Mutating an antibody Fv against a carboxymuconolactone decarboxylase-like protein

The starting design was a 220-residue antibody Fv with no reliably predicted position on its target, a bacterial carboxymuconolactone decarboxylase-like domain-containing protein. All structures and binding changes described here were computed, not observed in experiments.

Target sequence: MKPRMNPYTVAPRTMQALMALQSYVNDCGLEHSLLELVKMRASQINGCAFCLNLHYTEARRQGESELRLQLLNAWRESPLYTARERAALAWTEALTLLAQTRAPDADYAELATHFDELERVNLTMAINTINAWNRIAVGFRSLHPVNE

Starting design: VH: DVQLQESGPSLVKPSQTLSLTCSVTGDSSLYGPWSWIRKFPGNRLEYMGYVGRRGYTDYNPSLKSRISITRDTSKNQYYLDLNSVTTEDTATYYCANRIEPYWGQGTLVTVSA VL: DIVLTQSPATLSVTPGNSVSLSCRASQSYLLFIHWYQQKSHESPRLLIKATSIRASGIPSRFSGSGSGTDFTLSINSVETEDFGMYFCQQSYSSILTFGGGTKLEIK

Here is the predicted structure of the unmutated complex.
């Protein structure tokens, strides 16, 4: 396997704009454990091995449970996630599969019980940015590193 | 304008808990996230963790067993507790806003017997 | 952990000259670097966010660049108020880390 191209070399200013948005998301005040779950779930749905490897490694380094990561694609069937995490995961699925779901009222209502208006905008932006990274990595066939 | 000020003891004995307060003045409608960062002798900076708008915390894993960051929104104050300190915890401690880069002036805490 | 190595440790410069400060990361994917300035007896001040975006109120003589593992803070025509410590910080990982710093001093 090899990448189709390297977007950082081809269009550095374009990539820098996305990096700037990601920097804001990283610093917006949502708990980083939640952000890693969001990133993992979107990456599972979009089939992004590069992003899965990166965010699995980061989540484990922060002390995230192996079992919670293993069960994440079936989170609805697991008691291991808090109500706030479940609301964010539902929203992640709704917006990652937007053409199919159209962001249902029930998901938004549940989100609103656990996230204030600023947090809902920031969570939505976190979902947007991981989907953008997924599209770049899958679309250009970025290879994840193979190391320990 | 937002202003942050650290307060607390300047001397703490080994094995005790280091407790600091960050007081926030000015327009604080953001309610966080508020971070604690420390600078060791020799100029090394270490990020300790933060507390967010609804009280959620995220801690540096190296400190996770010893650290607690809490808040009292009625007083507009944010607190650091670091348990079981040693002389290696001697540092200047800063509170800072993670989104908007406001930093307090810092407070030096010495841990010695 | 993402390790940030800053070089040089100390940089002596005559005011009016331009300098570049280096920050090298141990890993590269999707990494963002913030740059801070800390003068004696002052708190750190954000200069550059997300590798290249000047923070509000920062003079245009400061600029940031880089990608992958190699990042640079450039100061065109150094002024006397620019002397002090400069730190890079990564913000992609939830465990935020800082470089060891570069001291900018008068030659």
């Amino acid at each position: 396997m090899k990448p189709r191209m390297n977007p950082y070399t081809v269009a550095p200013r374009t990539m820098q704009a996305l990096m700037a948005l990601q920097s804001y998301v990283n610093d917006c005040g949502l708990e980083h454990s939640l952000l890693e779950l969001v990133k993992m779930r979107a990456s599972q749905i979009n089939g992004c091995a590069f992003c899965l490897n990166l965010h699995y490694t980061e989540a484990r380094r922060q002390g995230e449970s192996e079992l919670r990561l293993q069960l994440l694609n079936a989170w609805r069937e697991s008691p291991l996630y808090t109500a706030r995490e479940r609301a964010a995961l539902a929203w992640t699925e709704a917006l990652t599969l937007l053409a199919q779901t159209r962001a249902p009222d029930a998901d938004y209502a549940e989100l609103a019980t656990h996230f204030d208006e600023l947090e809902r905008v920031n969570l939505t932006m976190a979902i947007n940015t991981i989907n953008a990274w997924n599209r770049i990595a899958v679309g250009f066939r970025s290879l994840h590193p193979v190391n320990e | 304008d937002v202003q942050l000020q650290e307060s607390g003891p300047s001397l703490v004995k080994p094995s005790q808990t280091l407790s600091l307060t960050c007081s926030v003045t000015g327009d604080s409608s953001l309610y966080g996230p508020w971070s604690w960062i420390r600078k060791f002798p020799g100029n090394r900076l270490e990020y300790m963790g933060y507390v967010g708008r609804r009280g959620y915390t995220d801690y540096n894993p190296s400190l996770k067993s010893r650290i607690s960051i809490t808040r009292d929104t009625s007083k507009n104050q944010y607190y650091l507790d670091l348990n079981s300190v040693t002389t290696e915890d001697t540092a200047t401690y800063y509170c800072a806003n993670r989104i908007e880069p406001y930093w307090g002036q810092g407070t030096l805490v010495t841990v010695s017997a | 952990d993402i390790v940030l190595t800053q070089s040089p440790a100390t940089l002596s410069v005559t005011p009016g000259n331009s300098v570049s400060l280096s920050c090298r990361a141990s890993q590269s994917y999707l990494l963002f670097i913030h740059w801070y300035q800390q003068k004696s007896h002052e708190s750190p001040r954000l200069l550059i966010k997300a590798t290249s975006i000047r923070a509000s109120g920062i003079p245009s003589r400061f600029s940031g660049s880089g990608s992958g593992t190699d990042f640079t803070l450039s100061i065109n025509s150094v002024e006397t108020e620019d002397f002090g410590m400069y730190f890079c910080q990564q913000s992609y990982s939830s465990i935020l880390t800082f470089g060891g710093g570069t001291k900018l001093e008068i030659k």

Residues are numbered sequentially along each chain. Each variant was built from, and compared with, the best design so far, called the baseline.

The first variant carried light-chain Y29K+F32G, replacing two aromatic residues whose contacts were unknown. It was predicted to bind worse and was dropped. Its placement remained uncertain, so no contact could explain the result.

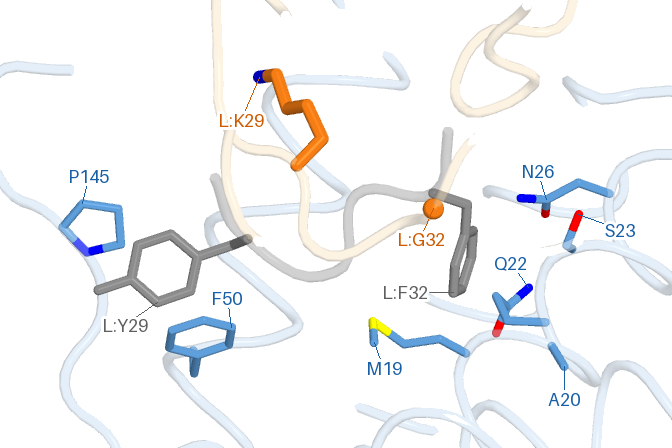
Light-chain Y29K+F32G near target Met19, Ser23 and Pro145, with old side chains gray, new ones orange and target residues blue. These views use one predicted model apiece and draw its polar contacts as dashes; the text goes by what most predictions agree on, which may be fewer bonds.

Heavy-chain I99D was next combined with light-chain Y29K+Y92I+S94R, again at positions without known partners. This variant was expected to be a weaker binder. It put three new charges into the loops, but without a dependable structure their effects could not be traced.

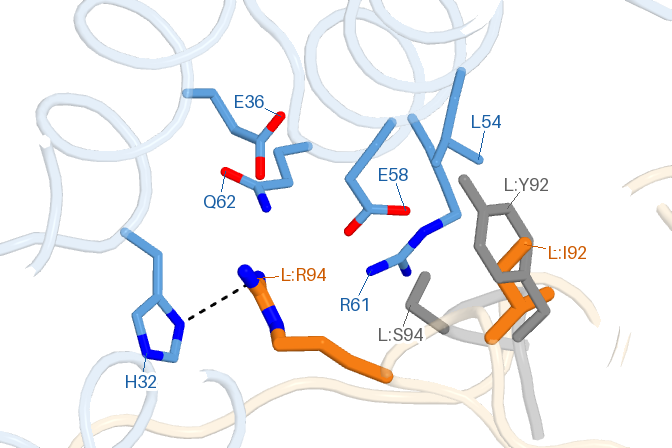
Light-chain Y92I+S94R near target His32, Leu54 and Glu58, with the old binder overlaid on the new pose.

Heavy-chain R53N+R54S+T57V with light-chain Y29L removed, among other side chains, two arginines whose contacts were undefined. The prediction was for worse binding. The Fv still had no settled position, leaving the cause open.

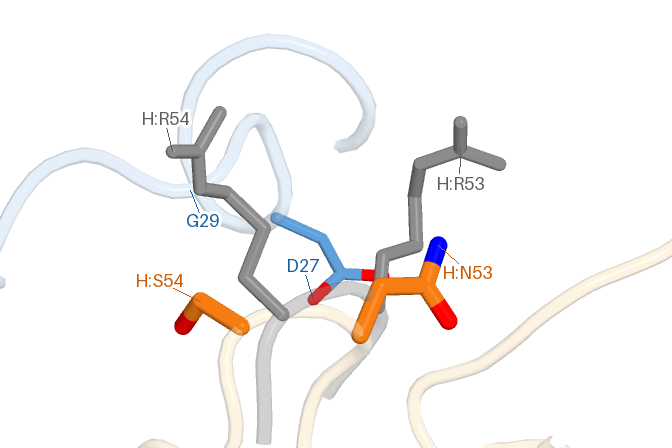
Heavy-chain R53N+R54S near target Asp27 and Gly29, with the old binder overlaid on the new pose.

Light-chain F32S+A50T put hydroxyl groups at two positions with no assignable contacts. It was predicted to bind worse, for no visible structural reason, and the starting design remained the baseline.

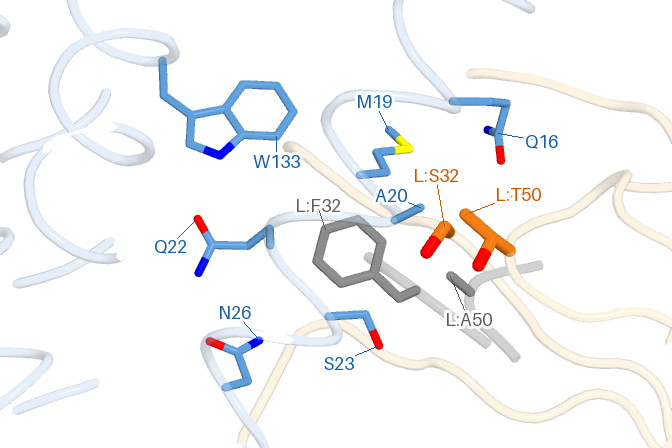
Light-chain F32S+A50T near target Gln16, Met19 and Ser23.

Heavy-chain Y56D with light-chain I53L changed the second binding loop of each chain, where contacts were likewise unknown. This variant was expected to be a far stronger binder and became the baseline. The Fv now had a credible pose, with heavy-chain Asp56 against target Glu31 and light-chain Leu53 grazing target Ala20. Two carboxylates would not normally attract, so removing the bulky tyrosine may have mattered more than adding aspartate, although the mutations were not tested separately.

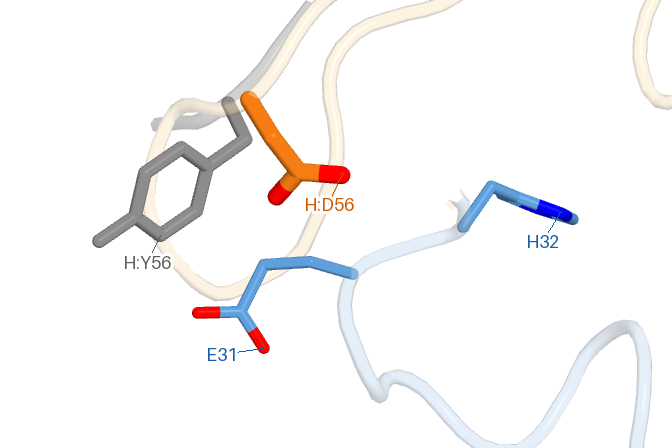
Heavy-chain Y56D near target Glu31 and His32, with the old binder overlaid on the new pose.

Heavy-chain P33L+I99L replaced a proline that brushed target Asp27 and His32 and an isoleucine resting on Asp27. The pair was predicted to bind better and was kept. Both leucines lay against target Asp27, and heavy-chain Leu99 also reached target Tyr24, suggesting a closer fit around the end of that helix.

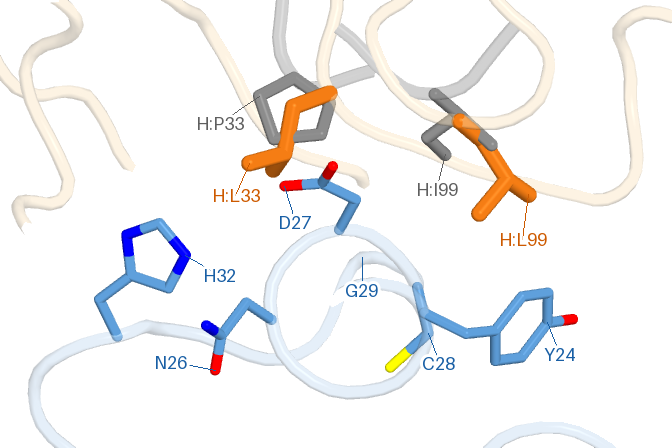
Heavy-chain P33L+I99L near target Tyr24, Asp27 and His32.

Light-chain F32L+T51V+S52A+Y92F followed. In that chain, Phe32 had covered target Met19 and Ser23, Thr51 had touched target Gln16, Ser52 had hydrogen-bonded to it, and Tyr92 had met target Leu54. Predicted binding improved, and all four mutations were carried forward. Light-chain Leu32 added target Gln22, while light-chain Val51 shifted to target Met19 and the serine's hydrogen bond disappeared. Light-chain Phe92 and Tyr29 both lay on target Leu54. Better nonpolar packing around the target's methionine and leucine probably outweighed the lost bond.

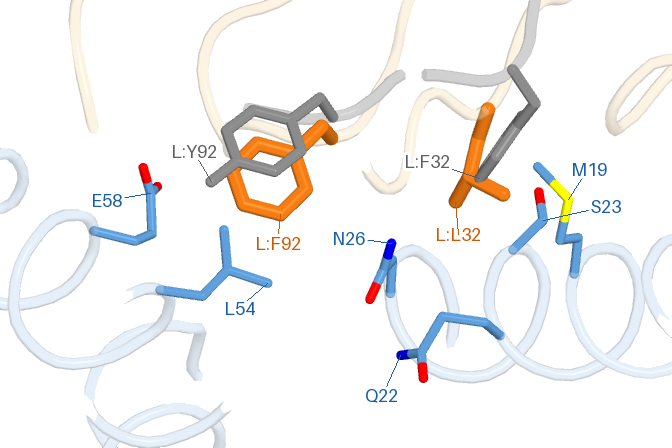
Light-chain F32L+Y92F near target Met19, Gln22, Ser23 and Leu54.

Heavy-chain G32L+R54K came with light-chain L32M+A52T. Heavy-chain Gly32 had skimmed target residues 27 to 29, and heavy-chain Arg54 had paired with target Glu119 beside Arg84. Light-chain Leu32 had covered target Met19, Gln22 and Ser23, with light-chain Ala52 just reaching target Gln16. The variant was expected to be a weaker binder and was discarded. The lysine kept the salt bridge, the methionine kept its predecessor's partners, and some packing was added. The new leucine met target Gly29 while heavy-chain Leu33 lost it, but the contacts gave no clear explanation.

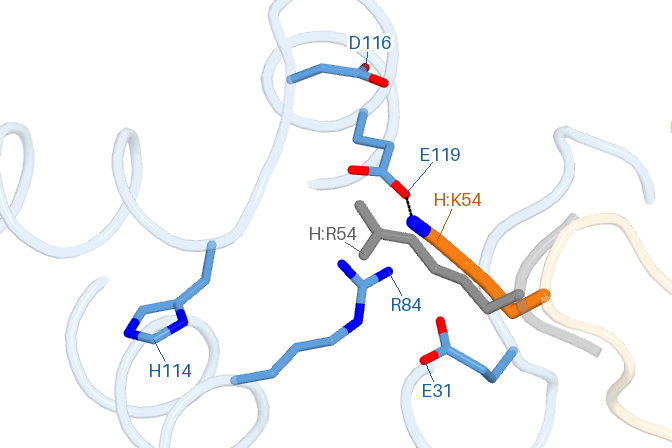
Heavy-chain R54K near target Glu31, Arg84 and Glu119.

Heavy-chain Y50I+R53K altered residues bonded to target His32 and Asp116, respectively, while light-chain L30I+V51R altered those resting on target Trp133 and Met19. Together they were predicted to bind far worse, and none was kept. The His32 hydrogen bond vanished, though the other three contacts survived, and target Phe50, Pro12 and Gln16 gained interactions. Placing a charged arginine against target Met19 may have been costly, but the contacts did not account for so large a decline.

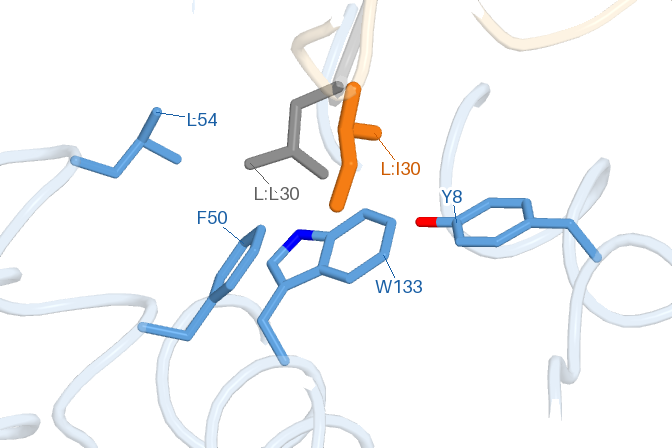
Light-chain L30I near target Phe50, Leu54 and Trp133.

Heavy-chain G32F+Y50T was joined to light-chain S91G+S94A. Heavy-chain Gly32 had only skirted target Gly29 and its neighbors, and heavy-chain Tyr50 had hydrogen-bonded to target His32. Light-chain Ser91 had brushed target Asn26, and light-chain Ser94 had engaged target His32, Glu58 and Arg61. Expected to be a stronger binder, this variant became the baseline.

Heavy-chain Phe32 now spanned target Gly29 and Leu118. Heavy-chain Thr50 made no lasting contact, but heavy-chain Asp58 took over bonding to target His32. Light-chain Gly91 formed a backbone hydrogen bond to target Asn26, and light-chain Ala94 fitted against target His32 and Gln62, keeping the backbone bond to Glu58. Target Arg61 traded light-chain Ser93 and Ser94 for light-chain Gln27 and Ile2. The predicted gain plausibly came from added packing while lost hydrogen bonds found substitutes.

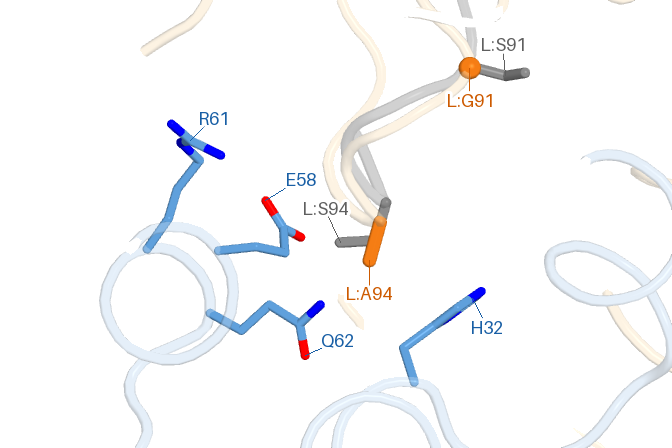
Light-chain S91G+S94A near target His32, Glu58, Arg61 and Gln62.

Heavy-chain F32W+R98N changed that phenylalanine and an arginine salt-bridged to target Asp27. Alongside, light-chain H34N+F92S changed a histidine grazing target Ser23 and a ring lying across target Leu54, His55 and Glu58. The combination was predicted to bind worse and was set aside. Tryptophan kept the earlier packing and added target Cys28, but the three smaller residues made little or no contact. Losing the salt bridge and the light-chain ring was the likely cost.

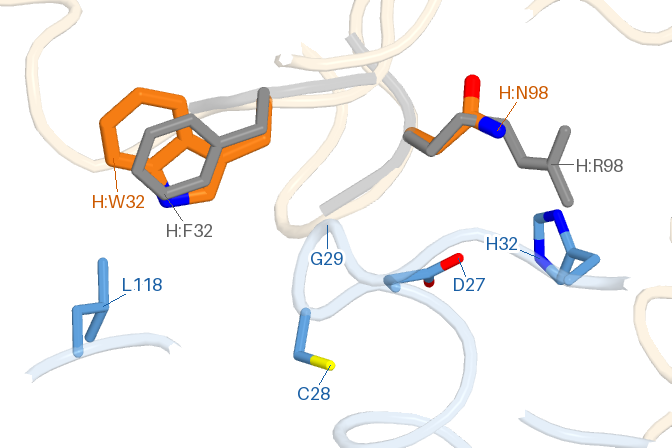
Heavy-chain F32W+R98N near target Asp27, Gly29 and Leu118.

Heavy-chain D58E with light-chain A94I enlarged two residues that both contacted target His32. A far weaker binder was expected, so the baseline stood. Glutamate lost the histidine hydrogen bond and merely brushed target Ser33. Isoleucine still met target His32 and Gln62 but lost the backbone bond to Glu58. This region seemed to have little room for longer side chains.

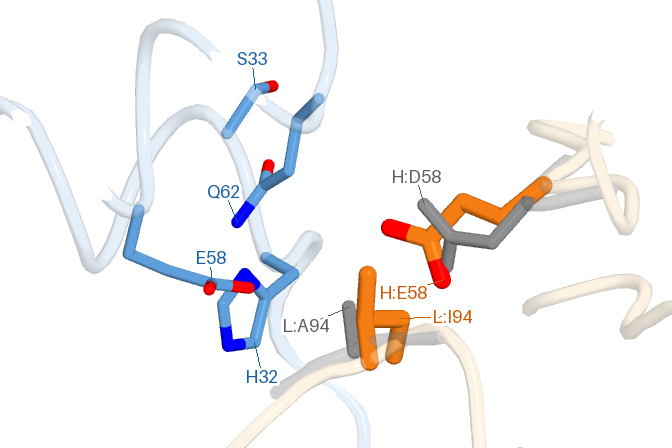
Heavy-chain D58E and light-chain A94I near target His32, Ser33 and Glu58.

Heavy-chain L33T with light-chain S93T replaced a leucine lying on target Asp27 and Gly29 and a serine hydrogen-bonded to target Glu58. The variant was predicted to bind worse and was not retained. Heavy-chain Thr33 scarcely reached its partners, light-chain Thr93 met target Glu58 and Arg61 without the bond, and light-chain Gly91 lost its bond to target Asn26. Looser packing and lost hydrogen bonds could both have contributed.

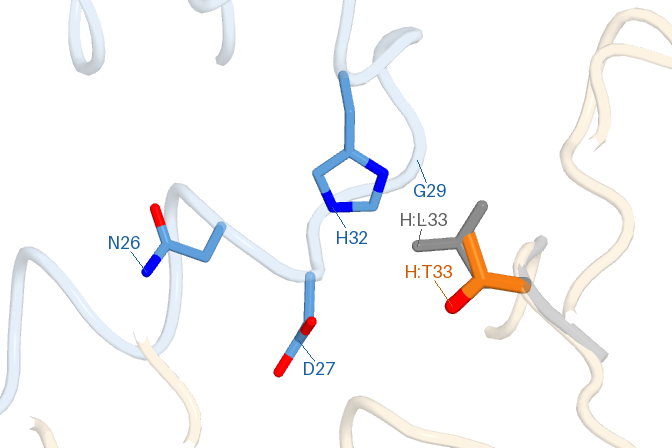
Heavy-chain L33T near target Asp27 and Gly29.

Heavy-chain R98Q with light-chain L30I changed the arginine paired with target Asp27 and the leucine against target Leu54 and Trp133. Predicted binding weakened, and the baseline was unchanged. Glutamine hardly touched Asp27, and isoleucine held no steady contact. Light-chain Lys49 formed its own salt bridge to target Asp27, apparently too little compensation.

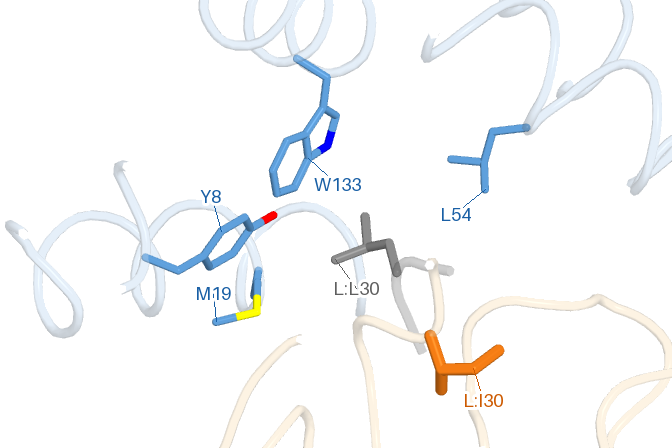
Light-chain L30I near target Tyr8, Leu54 and Trp133.

Light-chain A52P+L53G replaced an alanine whose backbone bonded to target Gln16 and a leucine lightly touching target Gln16 and Ala20. It was predicted to bind about as well as the baseline, which was retained. Proline, lacking a backbone NH, kept the packing without the bond, and glycine made no contact. This edge of the interface appeared tolerant, despite some contact losses elsewhere.

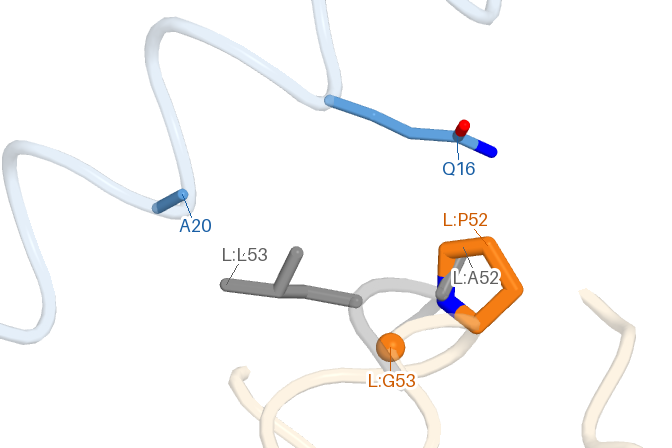
Light-chain A52P+L53G near target Gln16 and Ala20.

Heavy-chain D56Y with light-chain A94L restored tyrosine at the position beside target Glu31 and enlarged the alanine contacting target His32, Glu58 and Gln62. The variant was expected to be a much weaker binder and was rejected. The Fv sat differently, with the tyrosine on target Asn26, Asp27 and His32 and the leucine on Glu58 without the backbone bond. Bulk at either position may have disrupted the earlier fit.

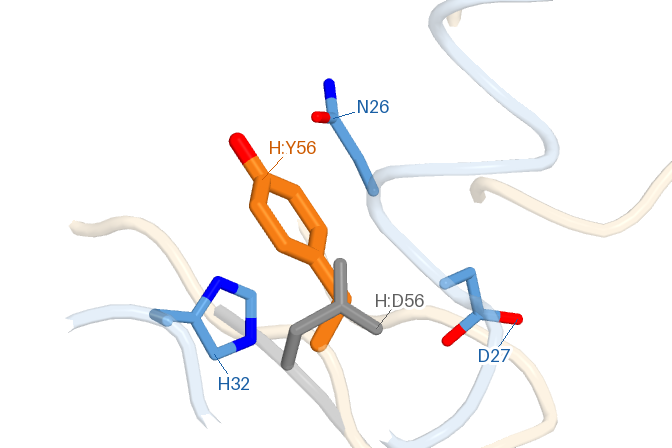
Heavy-chain D56Y near target Asn26, Asp27 and His32, with the old binder overlaid on the new pose.

Heavy-chain F32T was combined with light-chain L32A+I33L+V51A. The phenylalanine had covered target Gly29 and Leu118, light-chain Leu32 and Val51 had shared target Met19, and light-chain Ile33 had no stable partner. The result was predicted to bind far worse. None of the new residues did more than graze the target, and although light-chain Leu31 reached target Met19, hydrogen bonds to target Gln16 and Arg61 were lost. Stripping packing from two patches at once was the probable cause.

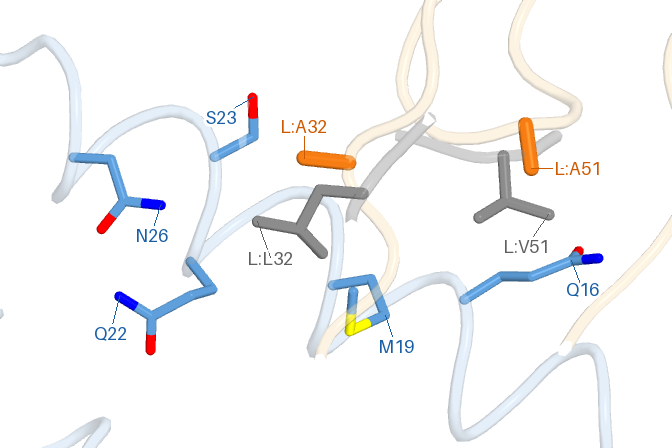
Light-chain L32A+V51A near target Gln16, Met19 and Ser23.

The best design overall therefore carried heavy-chain G32F+P33L+Y50T+Y56D+I99L and light-chain F32L+T51V+S52A+I53L+S91G+Y92F+S94A. It had a confidently modelled interface and was predicted to bind far better than the start.

Final design: VH: DVQLQESGPSLVKPSQTLSLTCSVTGDSSLYFLWSWIRKFPGNRLEYMGTVGRRGDTDYNPSLKSRISITRDTSKNQYYLDLNSVTTEDTATYYCANRLEPYWGQGTLVTVSA VL: DIVLTQSPATLSVTPGNSVSLSCRASQSYLLLIHWYQQKSHESPRLLIKAVALRASGIPSRFSGSGSGTDFTLSINSVETEDFGMYFCQQGFSAILTFGGGTKLEIK

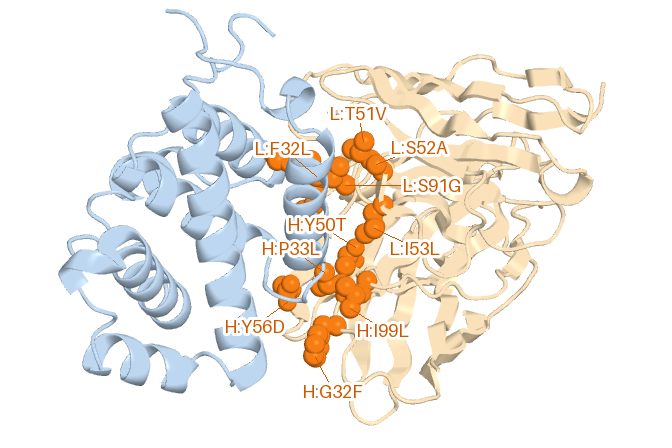
The final complex, with the target pale blue, the binder pale orange and side chains differing from the start as orange spheres.

Because mutations always came in groups, preferences at single positions remained inferences. The predictions favored well-fitted nonpolar side chains on several patches: light-chain Leu32 and Val51 on target Met19, light-chain Tyr29, Leu30 and Phe92 around target Leu54, heavy-chain Phe32 on target Gly29 and Leu118, and heavy-chain Leu33 and Leu99 around target Asp27. They also favored heavy-chain Arg98 opposite target Asp27, heavy-chain Arg53 and Arg54 at the acidic patch of target Asp116 and Glu119, and short hydrogen-bonding side chains at heavy-chain Asp58 and light-chain Ser93, facing target His32 and Glu58. Compact residues suited heavy-chain position 56 and light-chain positions 91 and 94.

The changes to avoid, by these predictions, were bulk at light-chain position 94, tyrosine at heavy-chain position 56, isoleucine at light-chain position 30, arginine at light-chain position 51, loss of the charge on heavy-chain Arg98, and trimming the nonpolar anchors to alanine, serine or threonine.